User: The target is a TIR domain-containing protein from Clostridium.

Target sequence: MKTYNIFISHAWDYNSDYYRLVEKLKNEPYFYFKNYSVPEHDALKTKTDKELEEALYRQIAPVSAVLIIAGMYYNHRKWIQKEIEIAQFYNKPIIVIKPWGAERLPSELNNFVQVNWQINSIVNAIKTYS

Starting minibinder: MNVERLTKEEARRFLRRAMRKIRRGEKSLPEVAREIKSFLRSVYEIRRERGISQDDILDVLFKLFRAFKNLDEELLEEVIEEYYRKHGLFR

The predicted pose of the binder on its target:
């Protein structure tokens, strides 16, 4: 029985989409994962940009897959681009989760695996590309 | 090539060659990252053999990332020296 180490892109913005995704993953039967996204209590208080960037690579280096919530990209481009660069350097699969009903994504995300905001699609992609 | 057992000099030549491919426009950073994948994995895995803390080994990997991202040959040289000297892989 495999446990998937997952980093969820949230650009230090712990918004409702992030928490909704975490809850969907936790509730999926027979799917086991560890959340390597940086914990909220560590993310914001005393850290410089350099320290936050270093935290990203430490969390991404051991993961099975990186999930990007595409709706967050336009408002958090700087940090999500850093997450993508780190994931690509460490050869981690990147899975882009599209907003409900959206067909158009930022061009920077076009070359990655894309799934709809549906738990079965997300979990199947994690299993396939990990 | 068995990148898991490279000497310091072999690693220097291997990694500098990889960085030059990016500098010359022959390969993208992700393409080169795939070429050096086994080396990056070996750096991460050495922690078990040598009792090195995860934080120390991740620092080496982060410096490698920054060197390749910025095409910084000086940083690449520094991180290779640090890795081989600090962790005692070859003398």

All structures and outcomes here are model predictions, untested by experiment.

What does A33G/L61E/F62S do to the binder?

Expert: This candidate is predicted to bind worse than the starting design. Originally, binder A33 in helix 2 touches target F89 and makes a backbone hydrogen bond with N91. In helix 3, binder L61 meets target Y90, and binder F62 lies against target E53, E54 and Y57. The mutant cannot be placed reliably, perhaps because all three mutations remove nonpolar surface.

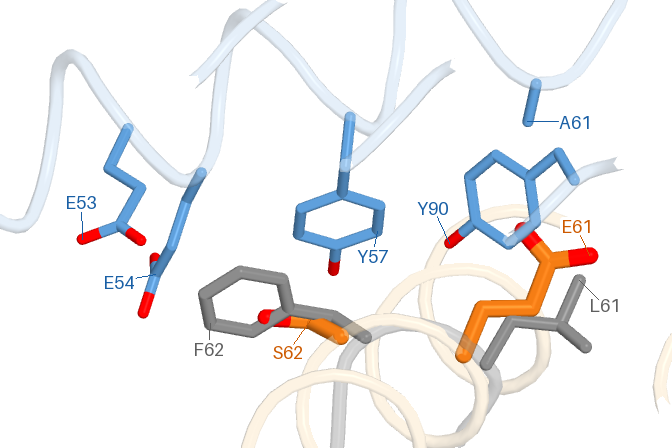
F62S and L61E overlaid on the starting pose, with old side chains gray, new ones orange, and target residues including Y57 and Y90 blue. Each close-up shows one of several predicted models, with close polar atoms joined by dashes; the text goes by what most predictions agree on, which may be fewer bonds.

User: What about L29F/D55K?

Expert: It scores below the start, which remains the current lead. Binder L29 rests against target F89, and binder D55 forms a salt bridge with target R58. The new contacts are uncertain, but phenylalanine may crowd the first site, and lysine may repel the arginine.

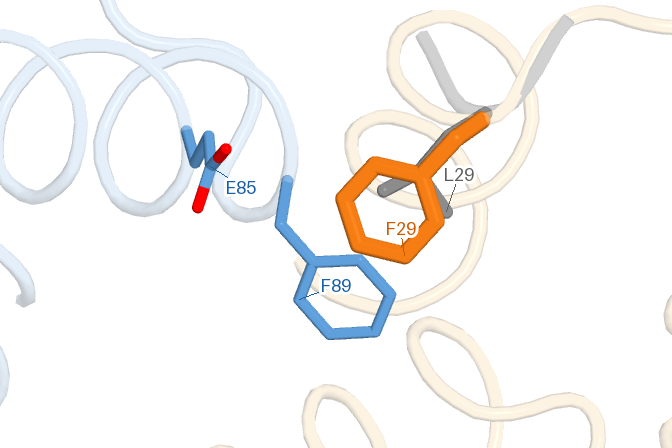
L29F overlaid on the starting pose near target E85 and F89.

User: And L61I/F62M?

Expert: The pair underperforms in silico, with no dependable binding geometry. Both side chains stay hydrophobic, so the original fit against target Y90 and Y57 probably depends on shape too.

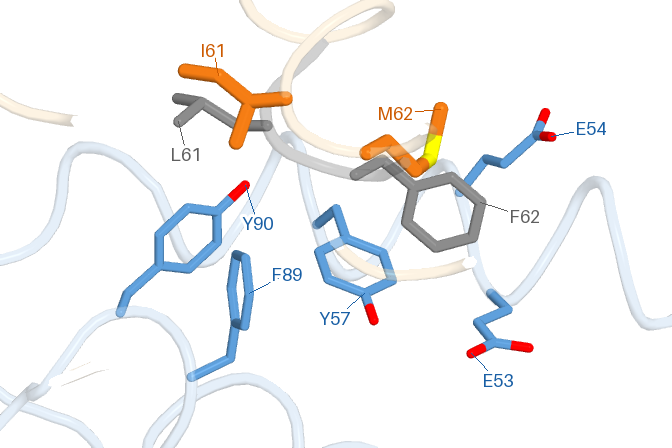
F62M and L61I with target E53, E54, Y57, F89 and Y90.

User: How does L58F/L64N fare?

Expert: By the model, it is less likely to bind. Binder L58, in helix 3, sits against target Y57 and R58, while binder L64 grazes target F89. The mutant's placement is unresolved; either the bulkier ring or the polar asparagine could be responsible.

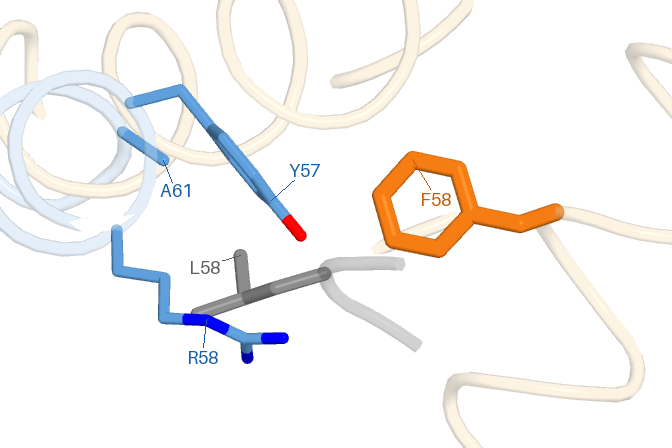
L58F overlaid on the starting pose near target Y57, R58 and A61.

User: What happens with K37E/L58W?

Expert: It is inferior by the score. The mutations reverse the charge of binder K37, which touches target N91, and put a large ring where leucine meets target Y57 and R58. Crowding is plausible, though no reliable complex supports it.

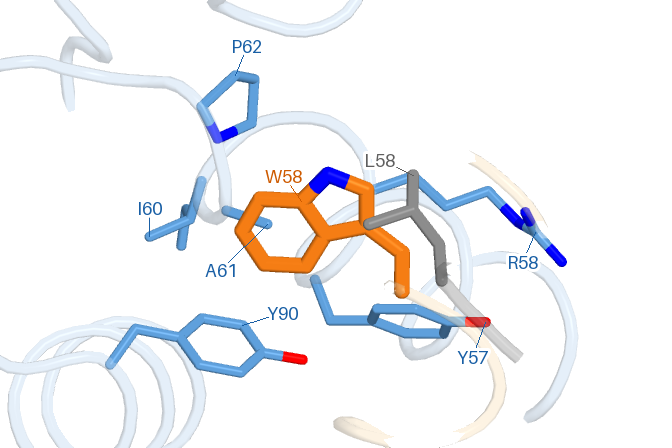
L58W overlaid on the starting pose near target Y57, R58, A61 and Y90.

User: What about L40K/L58E/F62L?

Expert: Predicted binding is worse. Binder L40 and L58 normally cover target F89 and Y57, respectively, and burying charges there would probably be costly. Binder position 62 also loses its ring. Where the new side chains settle is unclear.

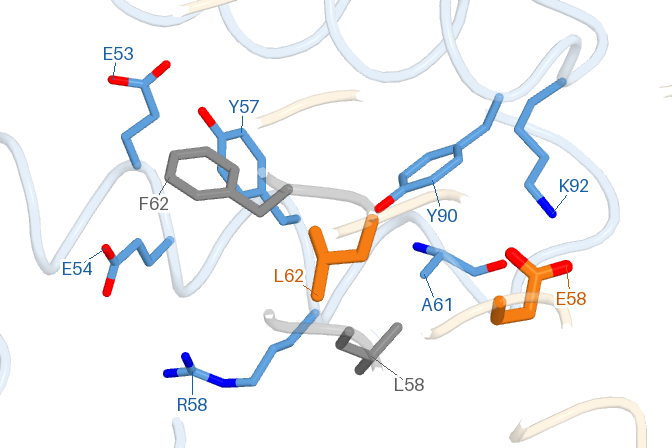
F62L and L58E with target residues including E53, E54, Y57 and R58.

User: And D56S/L58T?

Expert: This candidate scores below the current lead and has no convincing docked arrangement. Binder D56 makes no lasting target contact, so suspicion falls on the threonine, which offers target Y57 and R58 less nonpolar surface than leucine. Neither mutation is tested alone, however.

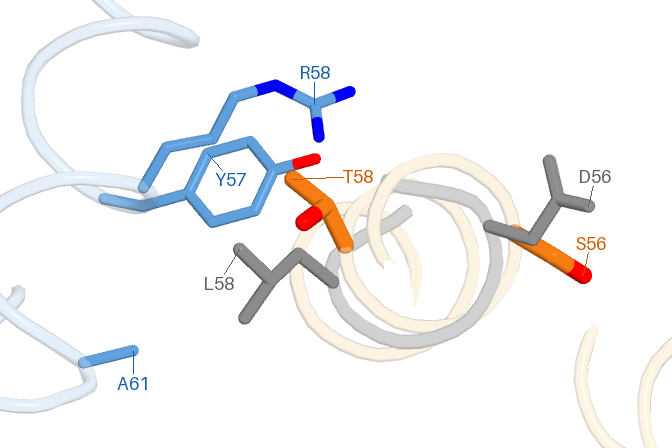
L58T and D56S overlaid on the starting pose near target Y57, R58 and A61.

User: What does Y44E/F65Y do?

Expert: It is predicted to bind better and becomes the current lead. Binder F65, in helix 3, lies against target E85, I86 and F89. Tyrosine keeps the I86 and F89 contacts, reaches target Y90 and hydrogen-bonds to target E85. Its hydroxyl seems well suited to a hydrophobic patch edged by an acid. Binder Y44 only brushes target P62, and its replacement has no stable contact. F65Y is the likelier contributor, but it is not isolated.

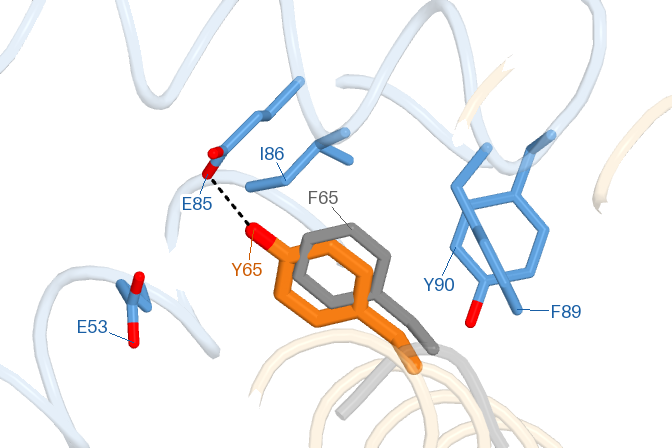
F65Y with target E53, E85, I86, F89 and Y90.

User: On that background, how does L58E/F62M do?

Expert: It scores far below the current lead, and its interface cannot be assigned. Glutamate might seem a partner for target R58, but it sacrifices leucine's nonpolar contact with that residue and Y57. Methionine also removes a ring from beside target Y57, possibly compounding the loss.

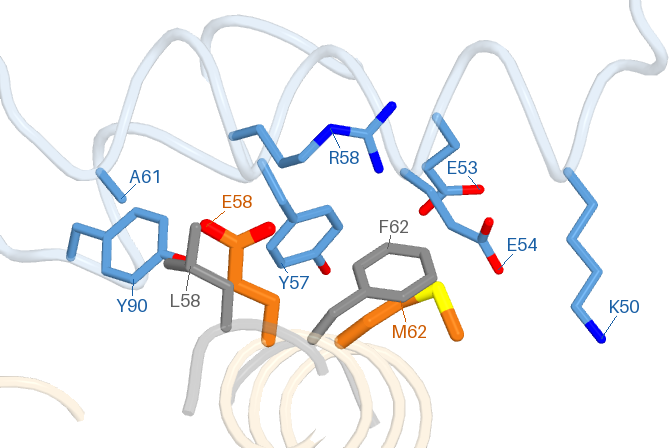
F62M and L58E with target residues including E53, E54, Y57 and R58.

User: What about R34L/K37E/L58F?

Expert: The model makes it much less likely to bind. Binder K37 contacts target N91, which binder R34 only skims. Both positive charges disappear, and a ring replaces the leucine beside target Y57 and R58. Without a trustworthy pose, charge and bulk both remain possible causes.

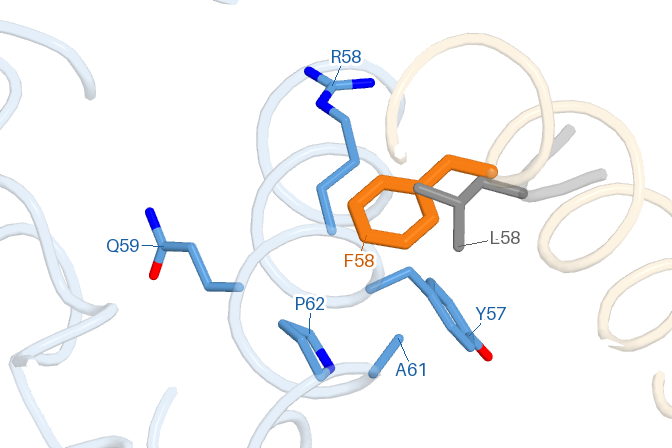
L58F with target Y57, R58, Q59, A61 and P62.

User: And K37Y/L61A?

Expert: It underperforms heavily in silico. In the current lead, binder L61 touches target Y57 and Y90, with a backbone hydrogen bond to the latter. Alanine may leave a gap there, while tyrosine may fit poorly beside target N91. The mutant's own contacts are undetermined.

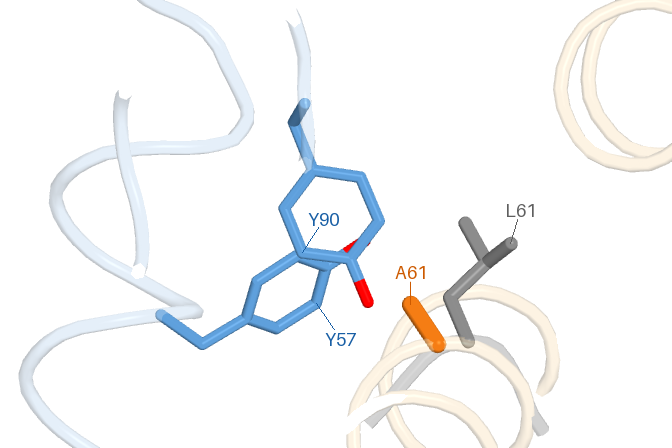
L61A overlaid on the current lead's pose near target Y57 and Y90.

User: How does A33Y/L61I/F62Y compare?

Expert: By the score it is far inferior, with no settled binding mode. Tyrosine may be too large for binder A33's place against target F89. Isoleucine changes the shape presented to target Y57 and Y90, and F62Y adds a hydroxyl near target E53 and E54. Any of these could contribute.

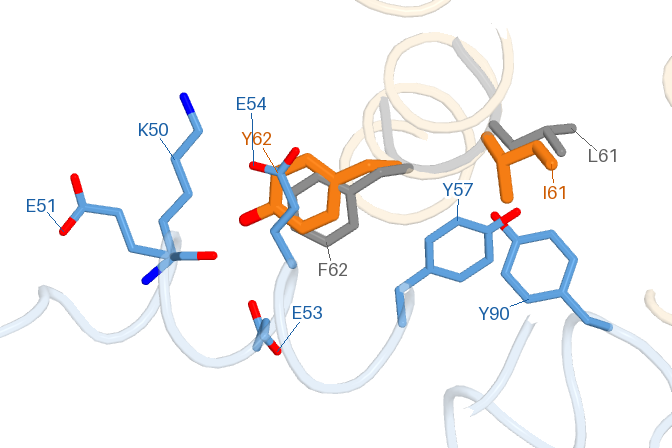
F62Y and L61I overlaid on the current lead's pose near target E53, E54, Y57 and Y90.

User: What happens with L58I/L61Q?

Expert: This candidate outperforms the current lead in silico and replaces it. Binder I58 preserves the contacts with target Y57 and R58. Binder Q61 still lies against target Y57 and keeps the backbone hydrogen bond with Y90, but now also hydrogen-bonds to Y57. A neutral amide plausibly suits these tyrosines, which offer both rings and polar groups.

Elsewhere, binder Q54 gains contact with target A61 and P62, and binder D59 forms a salt bridge with target R58. The gain belongs to the two mutations together.

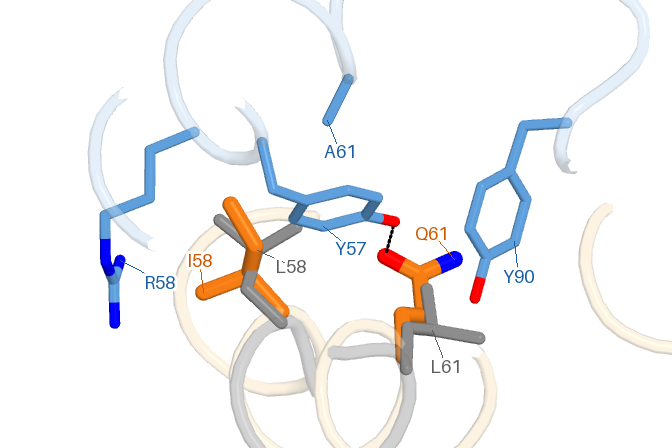
L58I and L61Q with target Y57, R58, A61 and Y90.

User: What about S38G/R47G/Y84D?

Expert: It is predicted to bind far worse, and no credible complex emerges. None of these binder residues consistently touches the target, so contacts do not explain the drop. Two glycines in helix 2 and a new charge in helix 4 might destabilize the fold.

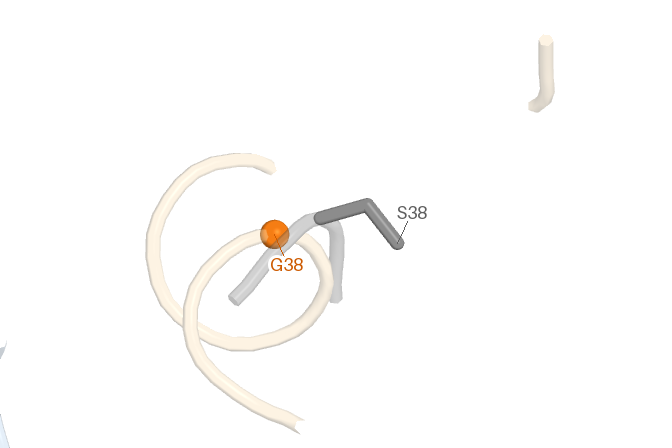
S38G overlaid on the current lead's pose, with no target residue close enough to draw.

User: And I52V/D59A?

Expert: It scores about level with the current lead and is not carried forward. Binder position 52, in a loop, has no regular target contact before or after. Binder D59 pairs with target R58 but also sits near the negative target E54. Alanine removes both attraction and repulsion, which may roughly cancel.

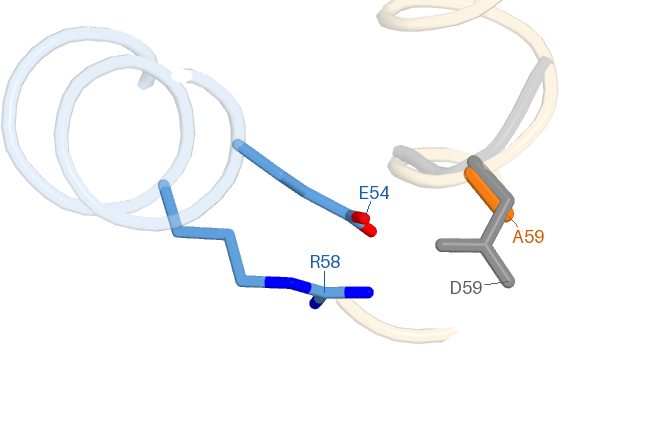
D59A with target E54 and R58.

User: What does R5E/R47G/D59A do?

Expert: It is more likely to bind, by the model, and becomes the current lead. Binder positions 5, in a loop, and 47, in helix 2, make no persistent target contact in either form. Binder A59 only grazes target R58, giving up the salt bridge and the like-charge pairing with target E54.

Binder D55 now pairs with target R58, and binder Y65 reaches target Y57. Meanwhile, binder L40 loses contact with target Y90, and binder Q54 with target A61 and P62. Since D59A brings no clear gain alongside I52V, it cannot take sole credit, and these mixed changes leave the cause open.

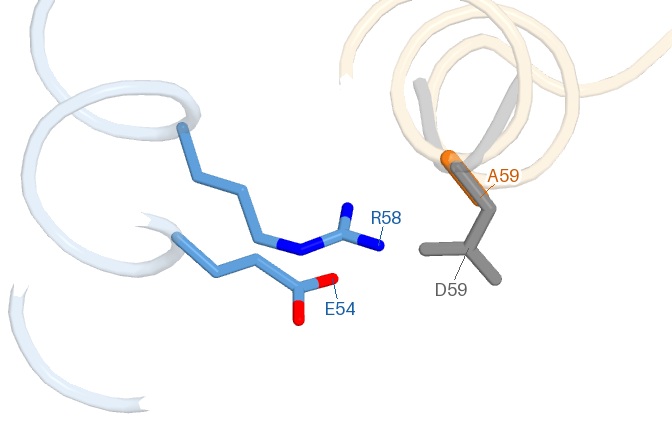
D59A beside target E54 and R58.

User: Which design is best overall?

Expert: The current lead, carrying R5E/Y44E/R47G/L58I/D59A/L61Q/F65Y. It is predicted to bind far better than the start, with a confidently modelled interface.

Final sequence: MNVEELTKEEARRFLRRAMRKIRRGEKSLPEVAREIKSFLRSVEEIGRERGISQDDIIAVQFKLYRAFKNLDEELLEEVIEEYYRKHGLFR

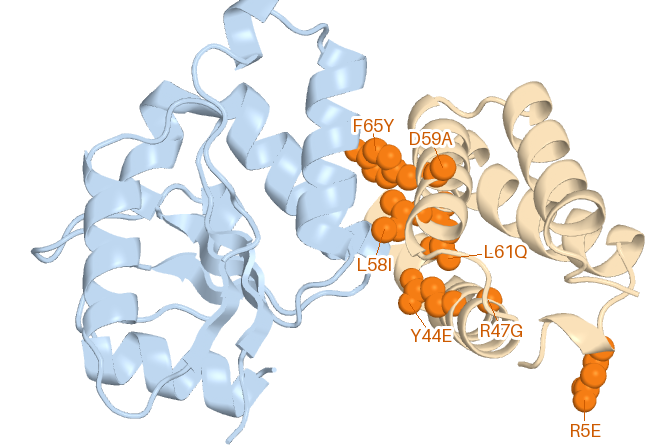
The final complex, with the target pale blue, the binder pale orange and side chains that differ from the start as orange spheres.

User: What does this target want from a binder?

Expert: The predictions favor nonpolar cover for target F89 and Y57, with polar partners around them. Binder L29, A33, I36, L64, Y65 and F68 surround target F89, while binder P30 and K37 touch target Q88 and N91, respectively.

Along binder helix 3, the favored side chains are a medium aliphatic one such as isoleucine at 58, glutamine at 61, phenylalanine at 62 and tyrosine at 65. All meet target Y57, and the tyrosine also hydrogen-bonds to target E53 and E85. Salt bridges complete the interface: binder D55 with target R58, binder R66 with target E53, and binder K69 with target E53 and E85. Those two basic residues also sit near like charges, target K50 and K82.

The predictions disfavor candidates with aromatic, acidic or small polar residues at binder position 58, with glutamate, isoleucine or alanine at 61, or with replacements for A33, K37 or F62. Mutations away from the interface can be costly too. Because every candidate combines mutations, each single-position preference remains an inference.